# Reshaping a minibinder against dephospho-CoA kinase

The target is dephospho-CoA kinase from Nitrospinaceae, the enzyme that completes the synthesis of coenzyme A. The binder is a helical protein of 79 residues.

Target sequence: MSILIGLTGNTGSGKSLAASYFKELGAFIIDADLICRQLVVPYKPAWKEIVGQFGKKYLNFDKTLNRSKLAIEIFQNDIKRAALESILHPRVIAEEKNIYFDCQKLDPQAIVIIDSALLIESKNYKNVDKVIIIKSNEELQIKRVMNRDNKSRAAVKKRIQSQMSLEKKMIYADYIIDNTNNRDLLKIQVHKLYTTLKSFL

Starting binder: MTEEEKKEDIKEELLAGFRPEQREEALKLFEEIMKKGGKGLDLDNEYSRQRASDKIRLIILSYFRSGKSLEDLLKDLAK

Predicted starting complex, target first:
């Protein structure tokens, strides 16, 4: 019996670091953002649909999608946002299921984790057995993202505040991992939770 | 990228997904898997190499946890 886990957290929460600790322990990580980027590589089916519905004005010179320009447009237009989501979400979910089936074929006791920033917002949380949320606090998130992305405090704070609040996300959590301290304490919590998840197999 | 660079890229990604004490054996099994089925892997871009690394890691972890041979695991995954 395998288990499918959703892992989420707001930008700067340490979700990627937590995912790396789960991976080292033996979990299989499905990177939802990477899947999404691959779905929209030029001339793939999702790319063709986006170009067909949104036009070539959202393409860079090399035919890749101008993600910044598209993001601005869909932020301002609910109909276009829904259209983009209807193209992408089913394909992301289908690829995640295919990867999960591969894991189950070879390891019936697999722990498989969907690593997704938009797990809750996309409603993909409905497709997993358990939800893990990595929590932090806003000031730590700002510092981490500024250091990582070399961006101004104002720009980073605006991005963090545009996301669903941690309070709202926590309603969906089966487990919470607290990353307000150091990496060692994060690792200990990941190890403890991994042991709990293994007990369900 | 050369074929050696592609293989090294996959190897680095793979080993990061194992505890330090498992890495010597995981590397040995990686070399066996690449010999037996490496020609069928798509290594032409970063995503394809990541997917190949993930599949090889799945095979190795399944080998550690089951009594199946690498050949049987490769067959099972291909279905």
């Amino acid at each position: 019996m395998s288990i499918l886990i959703g892992l989420t957290g707001n930008t700067g929460s340490g979700k990627s670091l937590a995912a790396s600790y789960f991976k080292e322990l033996g979990a299989f990580i499905i990177d939802a953002d990477l899947i999404c980027r691959q779905l929209v590589v030029p001339y793939k089916p999702a790319w063709k649909e986006i170009v067909g519905q949104f036009g070539k004005k959202y393409l860079n010179f090399d035919k890749t999608l101008n993600r910044s320009k598209l993001a601005i447009e869909i932020f301002q237009n609910d109909i276009k946002r829904a259209a983009l989501e209807s193209i992408l979400h089913p394909r992301v979910i289908a690829e995640e299921k295919n990867i999960y089936f591969d894991c189950q074929k070879l390891d019936p006791q697999a722990i498989v984790i969907i690593d997704s920033a938009l797990l809750i917002e996309s409603k993909n949380y409905k497709n997993v057995d358990k939800v893990i949320i990595i929590k932090s606090n806003e000031e730590l998130q700002i510092k981490r993202v500024m250091n990582r992305d070399n961006k101004s405090r104002a720009a980073v704070k605006k991005r963090i505040q545009s996301q669903m609040s941690l309070e709202k996300k926590m309603i969906y959590a089966d487990y919470i991992i607290d990353n307000t301290n150091n990496r060692d304490l994060l690792k200990i919590q990941v190890h403890k939770l991994y042991t709990t998840l293994k007990s369900f197999l | 990228m050369t074929e050696e660079e592609k293989k090294e890229d996959i190897k680095e990604e793979l080993l990061a997904g194992f505890r330090p004490e498992q890495r010597e054996e995981a590397l040995k099994l990686f070399e066996e898997i690449m010999k037996k089925g490496g020609k069928g892997l798509d290594l032409d871009n970063e995503y394809s190499r990541q997917r190949a690394s993930d599949k090889i890691r799945l095979i190795i972890l399944s080998y550690f946890r089951s009594g199946k041979s690498l050949e049987d695991l490769l067959k099972d995954l291909a279905k």

The site spans helices, strands and loops. It mixes the target's hydrophobic Phe28, Leu34, Ile99 and Leu106 with charged residues such as Lys23, Glu24, Glu95, Asp102 and Asp107.

All structures here are computed, and every verdict on binding comes from a predicted score, with nothing measured. Each round makes substitutions in the baseline, the best binder so far.

## Round 1: Ala16→Ser, Gln50→Tyr

With Ala16→Ser and Gln50→Tyr, predicted binding is stronger. Ser16, in the first helix, grazes target Glu24, where alanine had no steady partner. Tyr50, in the third helix, lies against target Leu34 as glutamine did, and its ring may cover that hydrophobic side chain better. Either change could be responsible, and both enter the baseline.

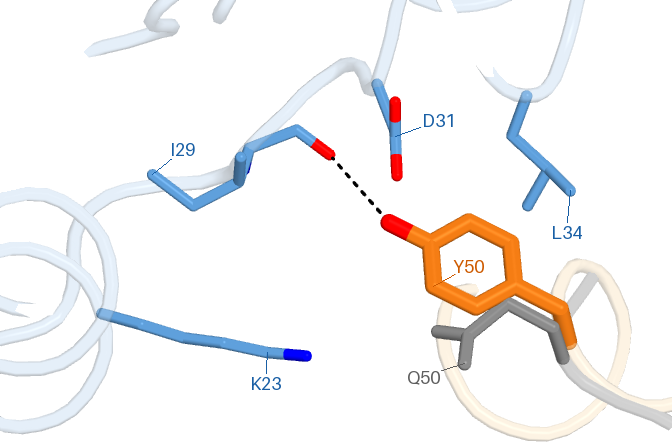
Gln50→Tyr near target Ile29, Asp31 and Leu34, with the old side chain gray, the new one orange and target residues blue. Each close-up shows one of several predicted models, with close polar atoms joined by dashes; a bond that most other predictions lack is treated as absent in the text.

## Round 2: Tyr50→His, Ser62→Ala, Asp76→Asn

The design with Tyr50→His, Ser62→Ala and Asp76→Asn underperforms in silico. His50 still meets target Leu34, and position 76 stays peripheral. Ala62 rests against target Asp107 but lacks the hydroxyl that hydrogen-bonded to the backbone of target Leu106, a plausible cost. The baseline stands.

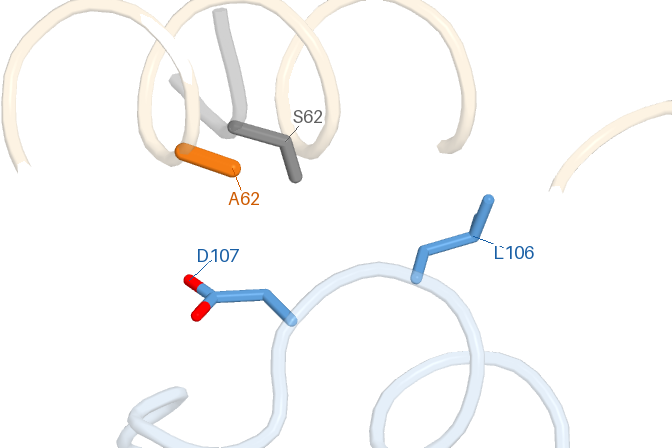
Ser62→Ala beside target Leu106 and Asp107.

## Round 3: Arg51→Leu, Asp54→Asn, Leu58→Phe

The predicted effect of Arg51→Leu, Asp54→Asn and Leu58→Phe is negative. Yet Leu51 keeps target Ile99, Asn54 gains a hydrogen bond to target Lys23, and Phe58 extends its reach to target Asp107 and Ala110. Binder Leu61 loses target Phe28, so the larger ring may crowd the interface. None is kept.

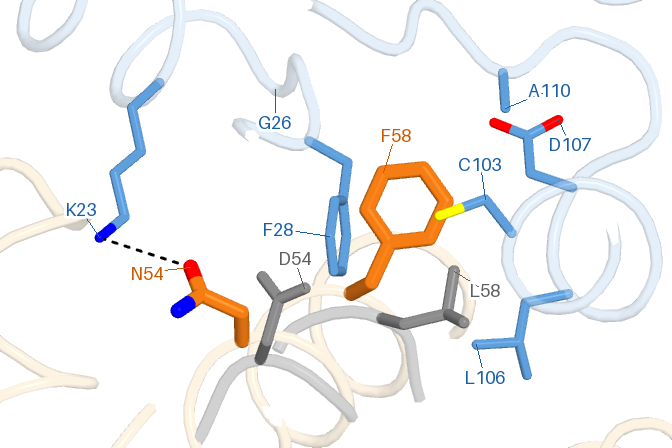
Leu58→Phe and Asp54→Asn among target Lys23, Phe28, Cys103 and Leu106.

## Round 4: Phe18→Leu, Arg65→Gln, Leu77→Gln

Combining Phe18→Leu, Arg65→Gln and Leu77→Gln gives a design far inferior by the score. No reliable complex emerges, so only the old contacts offer clues. Arg65 had a salt bridge to target Asp107, which neutral glutamine cannot form, and Leu77, in the fourth helix, lay against target Asp102 and Leu106. All three are dropped.

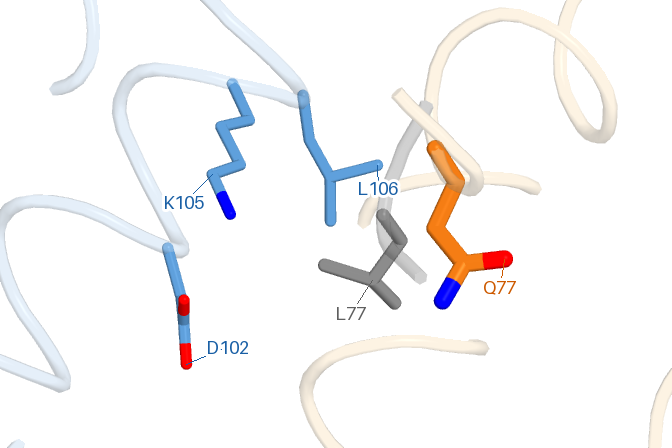
Leu77→Gln with target Asp102, Lys105 and Leu106.

## Round 5: Phe18→Leu, Leu61→Ile, Leu77→Tyr

Phe18→Leu, Leu61→Ile and Leu77→Tyr make predicted binding much weaker. Again the binder cannot be placed with confidence. Leu61 had covered target Gly26 and Phe28, and isoleucine branches differently. Phe18, a loop residue that only skims target Glu24, might support the binder's own fold, but both rounds that replace it also change Leu77. The baseline is unchanged.

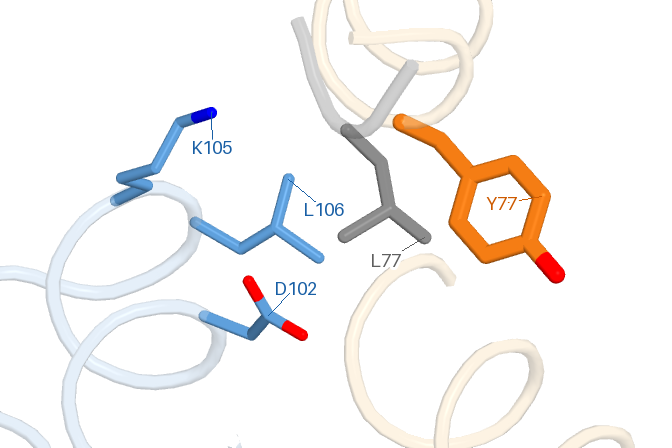
Leu77→Tyr with target Asp102, Lys105 and Leu106.

## Round 6: Tyr50→Ile, Arg57→Asp, Asp76→Phe

With Tyr50→Ile, Arg57→Asp and Asp76→Phe, the design underperforms badly in silico. Its placement is too uncertain to read. Arg57 had hydrogen-bonded to the backbone of target Lys23 and Ala27, and aspartate is short and cannot donate such bonds. That is one likely cost, alongside removing the ring from target Leu34. The set is discarded.

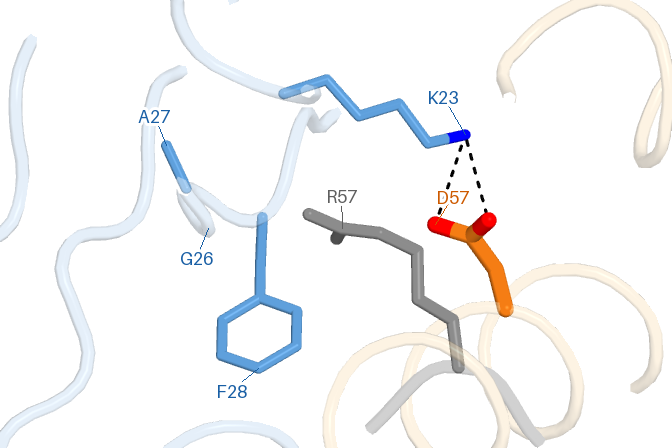
Arg57→Asp with target Lys23, Gly26, Ala27 and Phe28.

## Round 7: Tyr50→Lys, Leu73→Thr, Leu77→Asp

The modelled interaction gets much weaker with Tyr50→Lys, Leu73→Thr and Leu77→Asp. Lys50 keeps target Leu34 and hydrogen-bonds to the backbone of target Ile29. Both leucines, however, had leaned on target Leu106, which Thr73 leaves and Asp77 only brushes. Losing this hydrophobic cover probably hurts, and nothing carries forward.

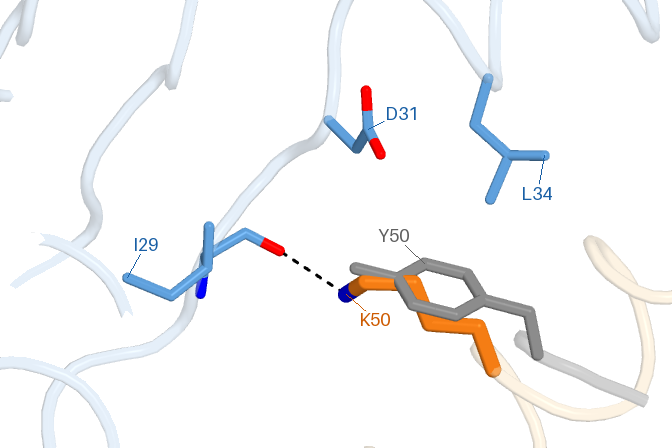
Tyr50→Lys near target Ile29, Asp31 and Leu34.

## Round 8: Glu13→Asp, Leu58→Ala, Ile59→Val

Glu13→Asp, Leu58→Ala and Ile59→Val together outperform the baseline in silico. Asp13 keeps the salt bridge to target Lys23 and adds a backbone hydrogen bond. Ala58 gives up target Cys103 but retains Phe28 and Leu106, while Val59 stays marginal.

Binder Ser16, Arg19 and Arg23 also gain polar contacts with target Lys23 and Glu24. A smaller residue at 58 may let the binder settle differently, though no substitution is tested alone. All three join the baseline.

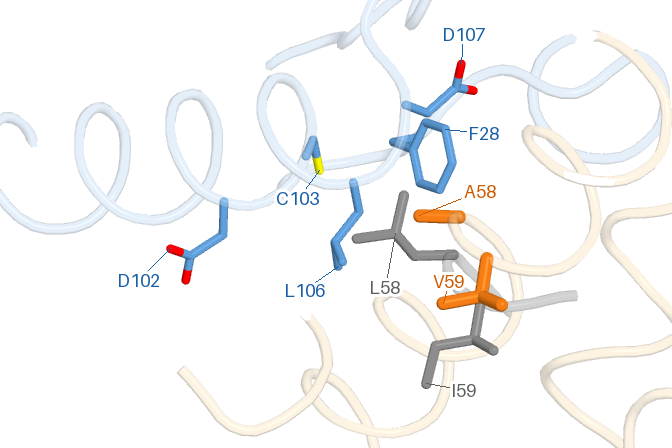
Leu58→Ala and Ile59→Val facing target Phe28, Cys103 and Leu106.

## Round 9: Ile10→Val, Asp42→Asn, Asp54→Leu

The variant carrying Ile10→Val, Asp42→Asn and Asp54→Leu is superior by the score. Positions 10 and 42 have no lasting target contact before or after. Position 54 lies against target Phe28, where leucine should suit an aromatic ring better than a carboxylate does. It is the likeliest contributor, though not isolated. Binder Asp13 and Ser16 lose their bonds to target Lys23, suggesting these are dispensable. This becomes the baseline.

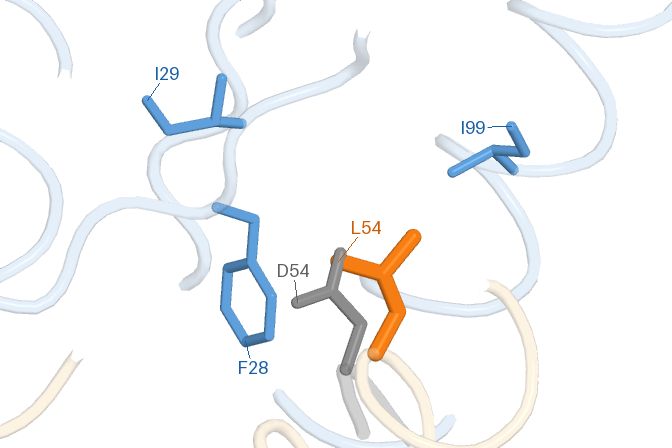
Asp54→Leu near target Phe28, Ile29 and Ile99.

## Round 10: Arg19→Lys, Lys55→Glu, Ala58→Glu

Arg19→Lys, Lys55→Glu and Ala58→Glu have a strongly negative predicted effect. No dependable pose results. Arg19 had engaged target Glu24, Lys55 had touched target Leu106, and Ala58 had sat against Phe28 and Leu106. The glutamates would bring negative charge to a hydrophobic patch bordered by acids, a probable mismatch. The baseline holds.

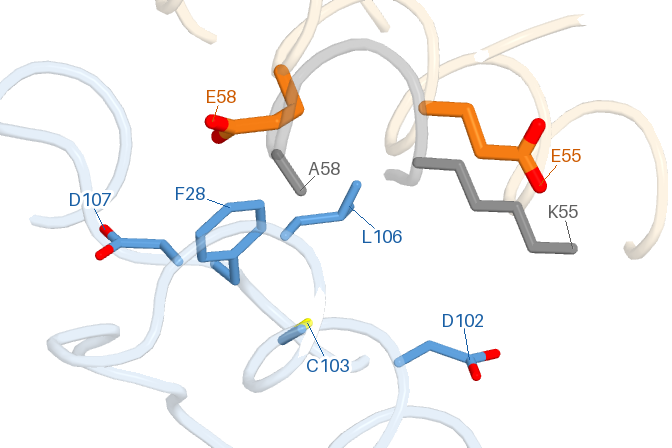
Ala58→Glu and Lys55→Glu with target Phe28, Asp102, Leu106 and Asp107.

## Round 11: Arg19→Gln, Gln22→His, Leu61→Glu

Predicted binding is weaker after Arg19→Gln, Gln22→His and Leu61→Glu. Gln19 loses the hydrogen bond to the backbone of target Glu24, and His22 drifts out of contact. Glu61 leaves target Gly26 and sets a charge against Phe28. Nearby, binder Arg57 and Arg65 shed bonds to the target backbone, so Leu61 may help seat them. The substitutions are set aside.

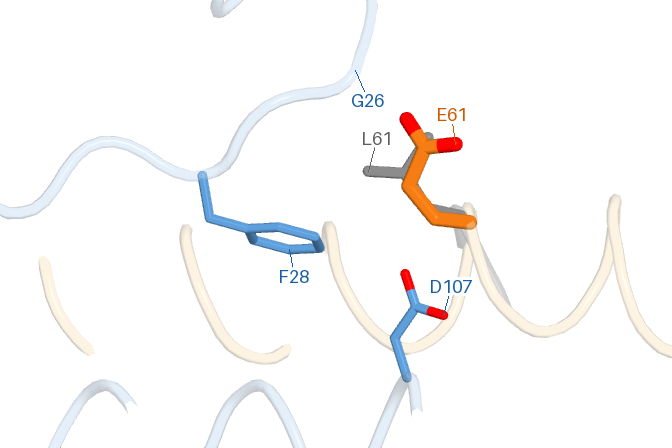
Leu61→Glu near target Gly26, Phe28 and Asp107.

## Round 12: Arg19→Glu, Lys55→Arg, Arg57→Asn

Arg19→Glu, Lys55→Arg and Arg57→Asn leave the design inferior by the score. Glu19 puts like charge beside target Glu24. Arg55 gains a salt bridge to target Asp102 but approaches the positive Lys105. Asn57 still touches target Phe28, yet loses the backbone bonds to Lys23 and Ala27, presumably for lack of reach. None is adopted.

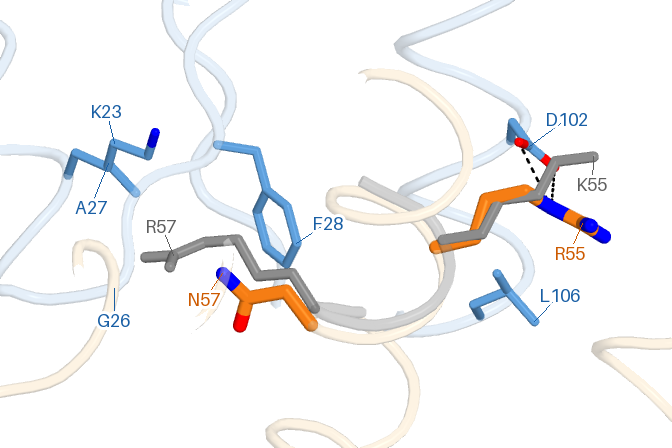
Arg57→Asn and Lys55→Arg with target Lys23, Ala27, Phe28 and Asp102.

## Round 13: Gly17→Met, Arg51→Lys, Leu77→Tyr

Under Gly17→Met, Arg51→Lys and Leu77→Tyr, the modelled interaction gets far weaker. Met17 now presses on target Lys23, and Tyr77 keeps target Leu106. Arg51 had bridged target Glu95 and Asp102 while lying on Ile99, but lysine retains only Glu95. Arginine's broad charged group may be needed to span those acids. The baseline remains.

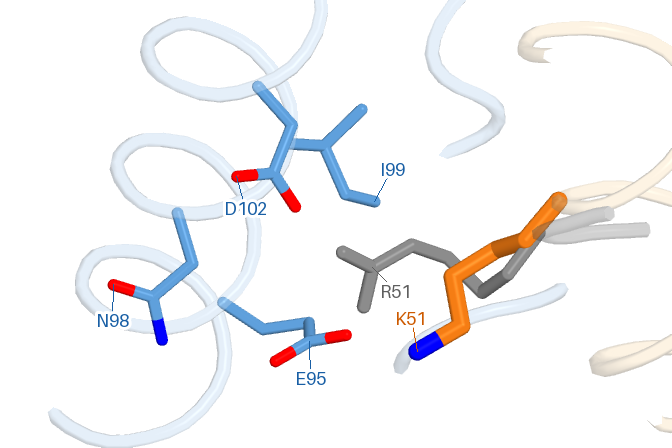
Arg51→Lys among target Glu95, Ile99 and Asp102.

## Round 14: Gly17→Trp, Leu77→Met

The pair Gly17→Trp and Leu77→Met underperforms by a wide margin in silico. Trp17 reaches target Lys23, Phe28 and Ile29, and Met77 stays on target Leu106. As in round 13, binder Leu61 and Arg65 lose target Gly26 while Arg57 gains it. Bulk at 17 may displace the binder, although both rounds also alter Leu77. Neither is retained.

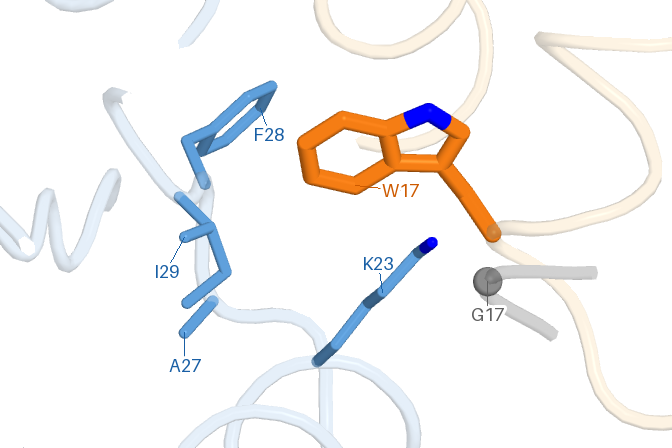
Gly17→Trp beside target Lys23, Phe28 and Ile29.

## Round 15: Arg19→Asp, Ala58→Leu, Leu77→Tyr

For Arg19→Asp, Ala58→Leu and Leu77→Tyr, the predicted effect is sharply negative. Asp19 trades a hydrogen bond for likely repulsion from target Glu24. Leu58 regains target Cys103 and Tyr77 keeps Leu106, but binder Lys55 and Ser62 lose packing on target Leu106 and Asp107. Added bulk may push them away. The baseline stays.

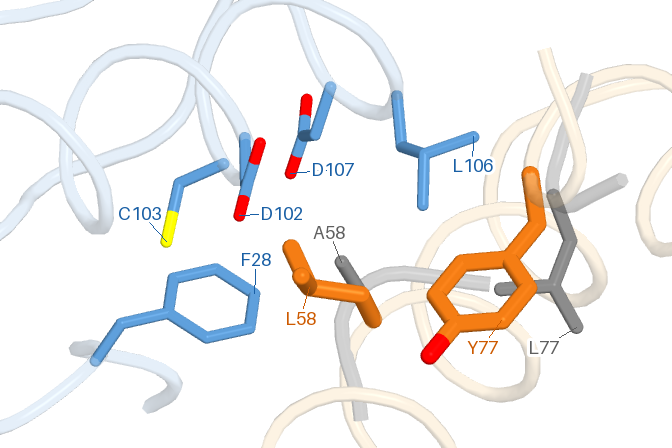
Ala58→Leu and Leu77→Tyr around target Phe28, Cys103 and Leu106.

## Round 16: Gln22→Met, Ala58→Pro

Gln22→Met with Ala58→Pro yields much weaker predicted binding. Met22 loses a faint contact with target Glu24. Pro58 still meets target Phe28 and Leu106, but proline lacks the backbone NH that a helix relies on. A distorted third helix could explain why binder Lys55 and Leu61 lose their packing. Both are dropped.

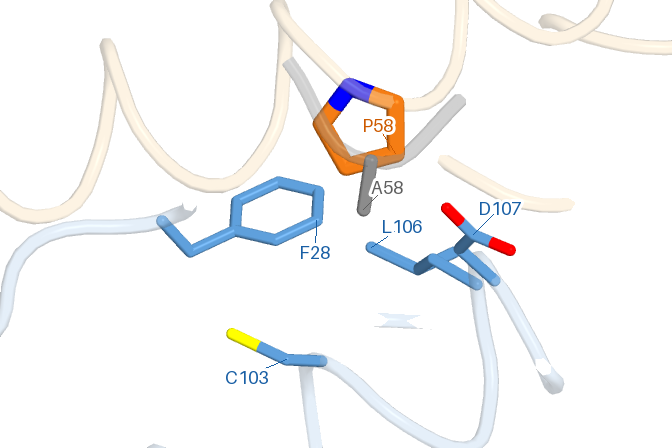
Ala58→Pro facing target Phe28 and Leu106.

## Round 17: Tyr47→Lys, Arg51→Ala

Tyr47→Lys and Arg51→Ala produce a design far inferior by the score. Tyr47 had nestled among target Leu34, Ile35 and Gln38 and hydrogen-bonded to Glu95, while Arg51 supplied salt bridges. Now the binder shifts, bringing Lys47 to target Val41 and Lys44, and Ala51 to Gln38. The original pair probably anchors this end of the helix, and it stays in the baseline.

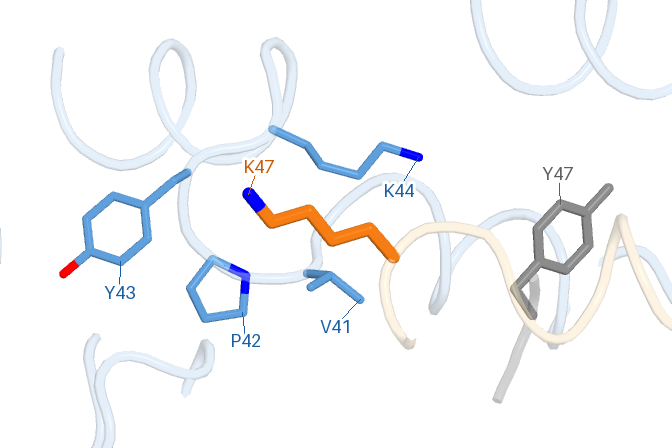
Tyr47→Lys near target Val41 and Lys44, with the old binder laid onto the new pose.

## The resulting design

The best design comes from round 9 and carries Ile10→Val, Glu13→Asp, Ala16→Ser, Asp42→Asn, Gln50→Tyr, Asp54→Leu, Leu58→Ala and Ile59→Val. It far outperforms the starting binder in silico, with a confidently predicted interface.

Final binder: MTEEEKKEDVKEDLLSGFRPEQREEALKLFEEIMKKGGKGLNLDNEYSRYRASLKIRAVILSYFRSGKSLEDLLKDLAK

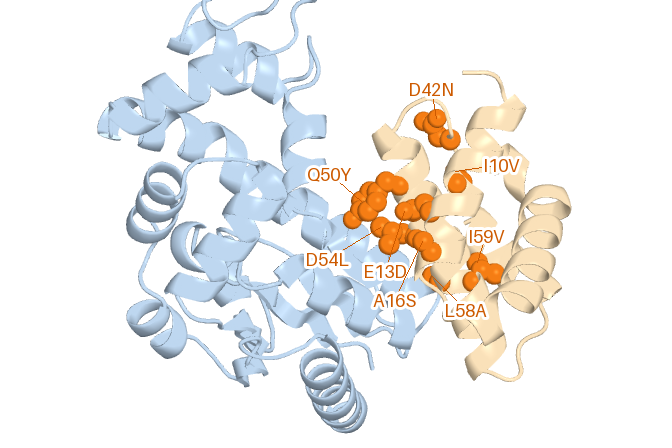
The final complex, with the target pale blue, the binder pale orange and side chains that differ from the start as orange spheres.

## What this target wants

Because substitutions come in groups, these preferences are inferences. The predictions favor a binder whose third helix covers target Phe28 and Leu106 with hydrophobic side chains of modest size: Leu54, Ala58, Val59 and Leu61, supported by Leu77 from the fourth helix. At the helix's other end, they favor Tyr47 and Tyr50 against target Leu34, with hydrogen bonds to Glu95 and to the backbone of Ile29 and Asp31, respectively.

Around that patch, the predictions favor arginines. Binder Arg51 pairs with target Glu95 and Asp102, and Arg65 with Asp107. Binder Arg19, Arg57 and Ser62 hydrogen-bond to exposed target backbone.

They argue against acids at binder positions 19, 55, 57, 58 and 61, bulk at 17 or 58, proline in the third helix, and replacing Phe18 or Leu77. Extra contacts alone are a poor guide, since several larger side chains touch more of this target in designs predicted to bind more weakly.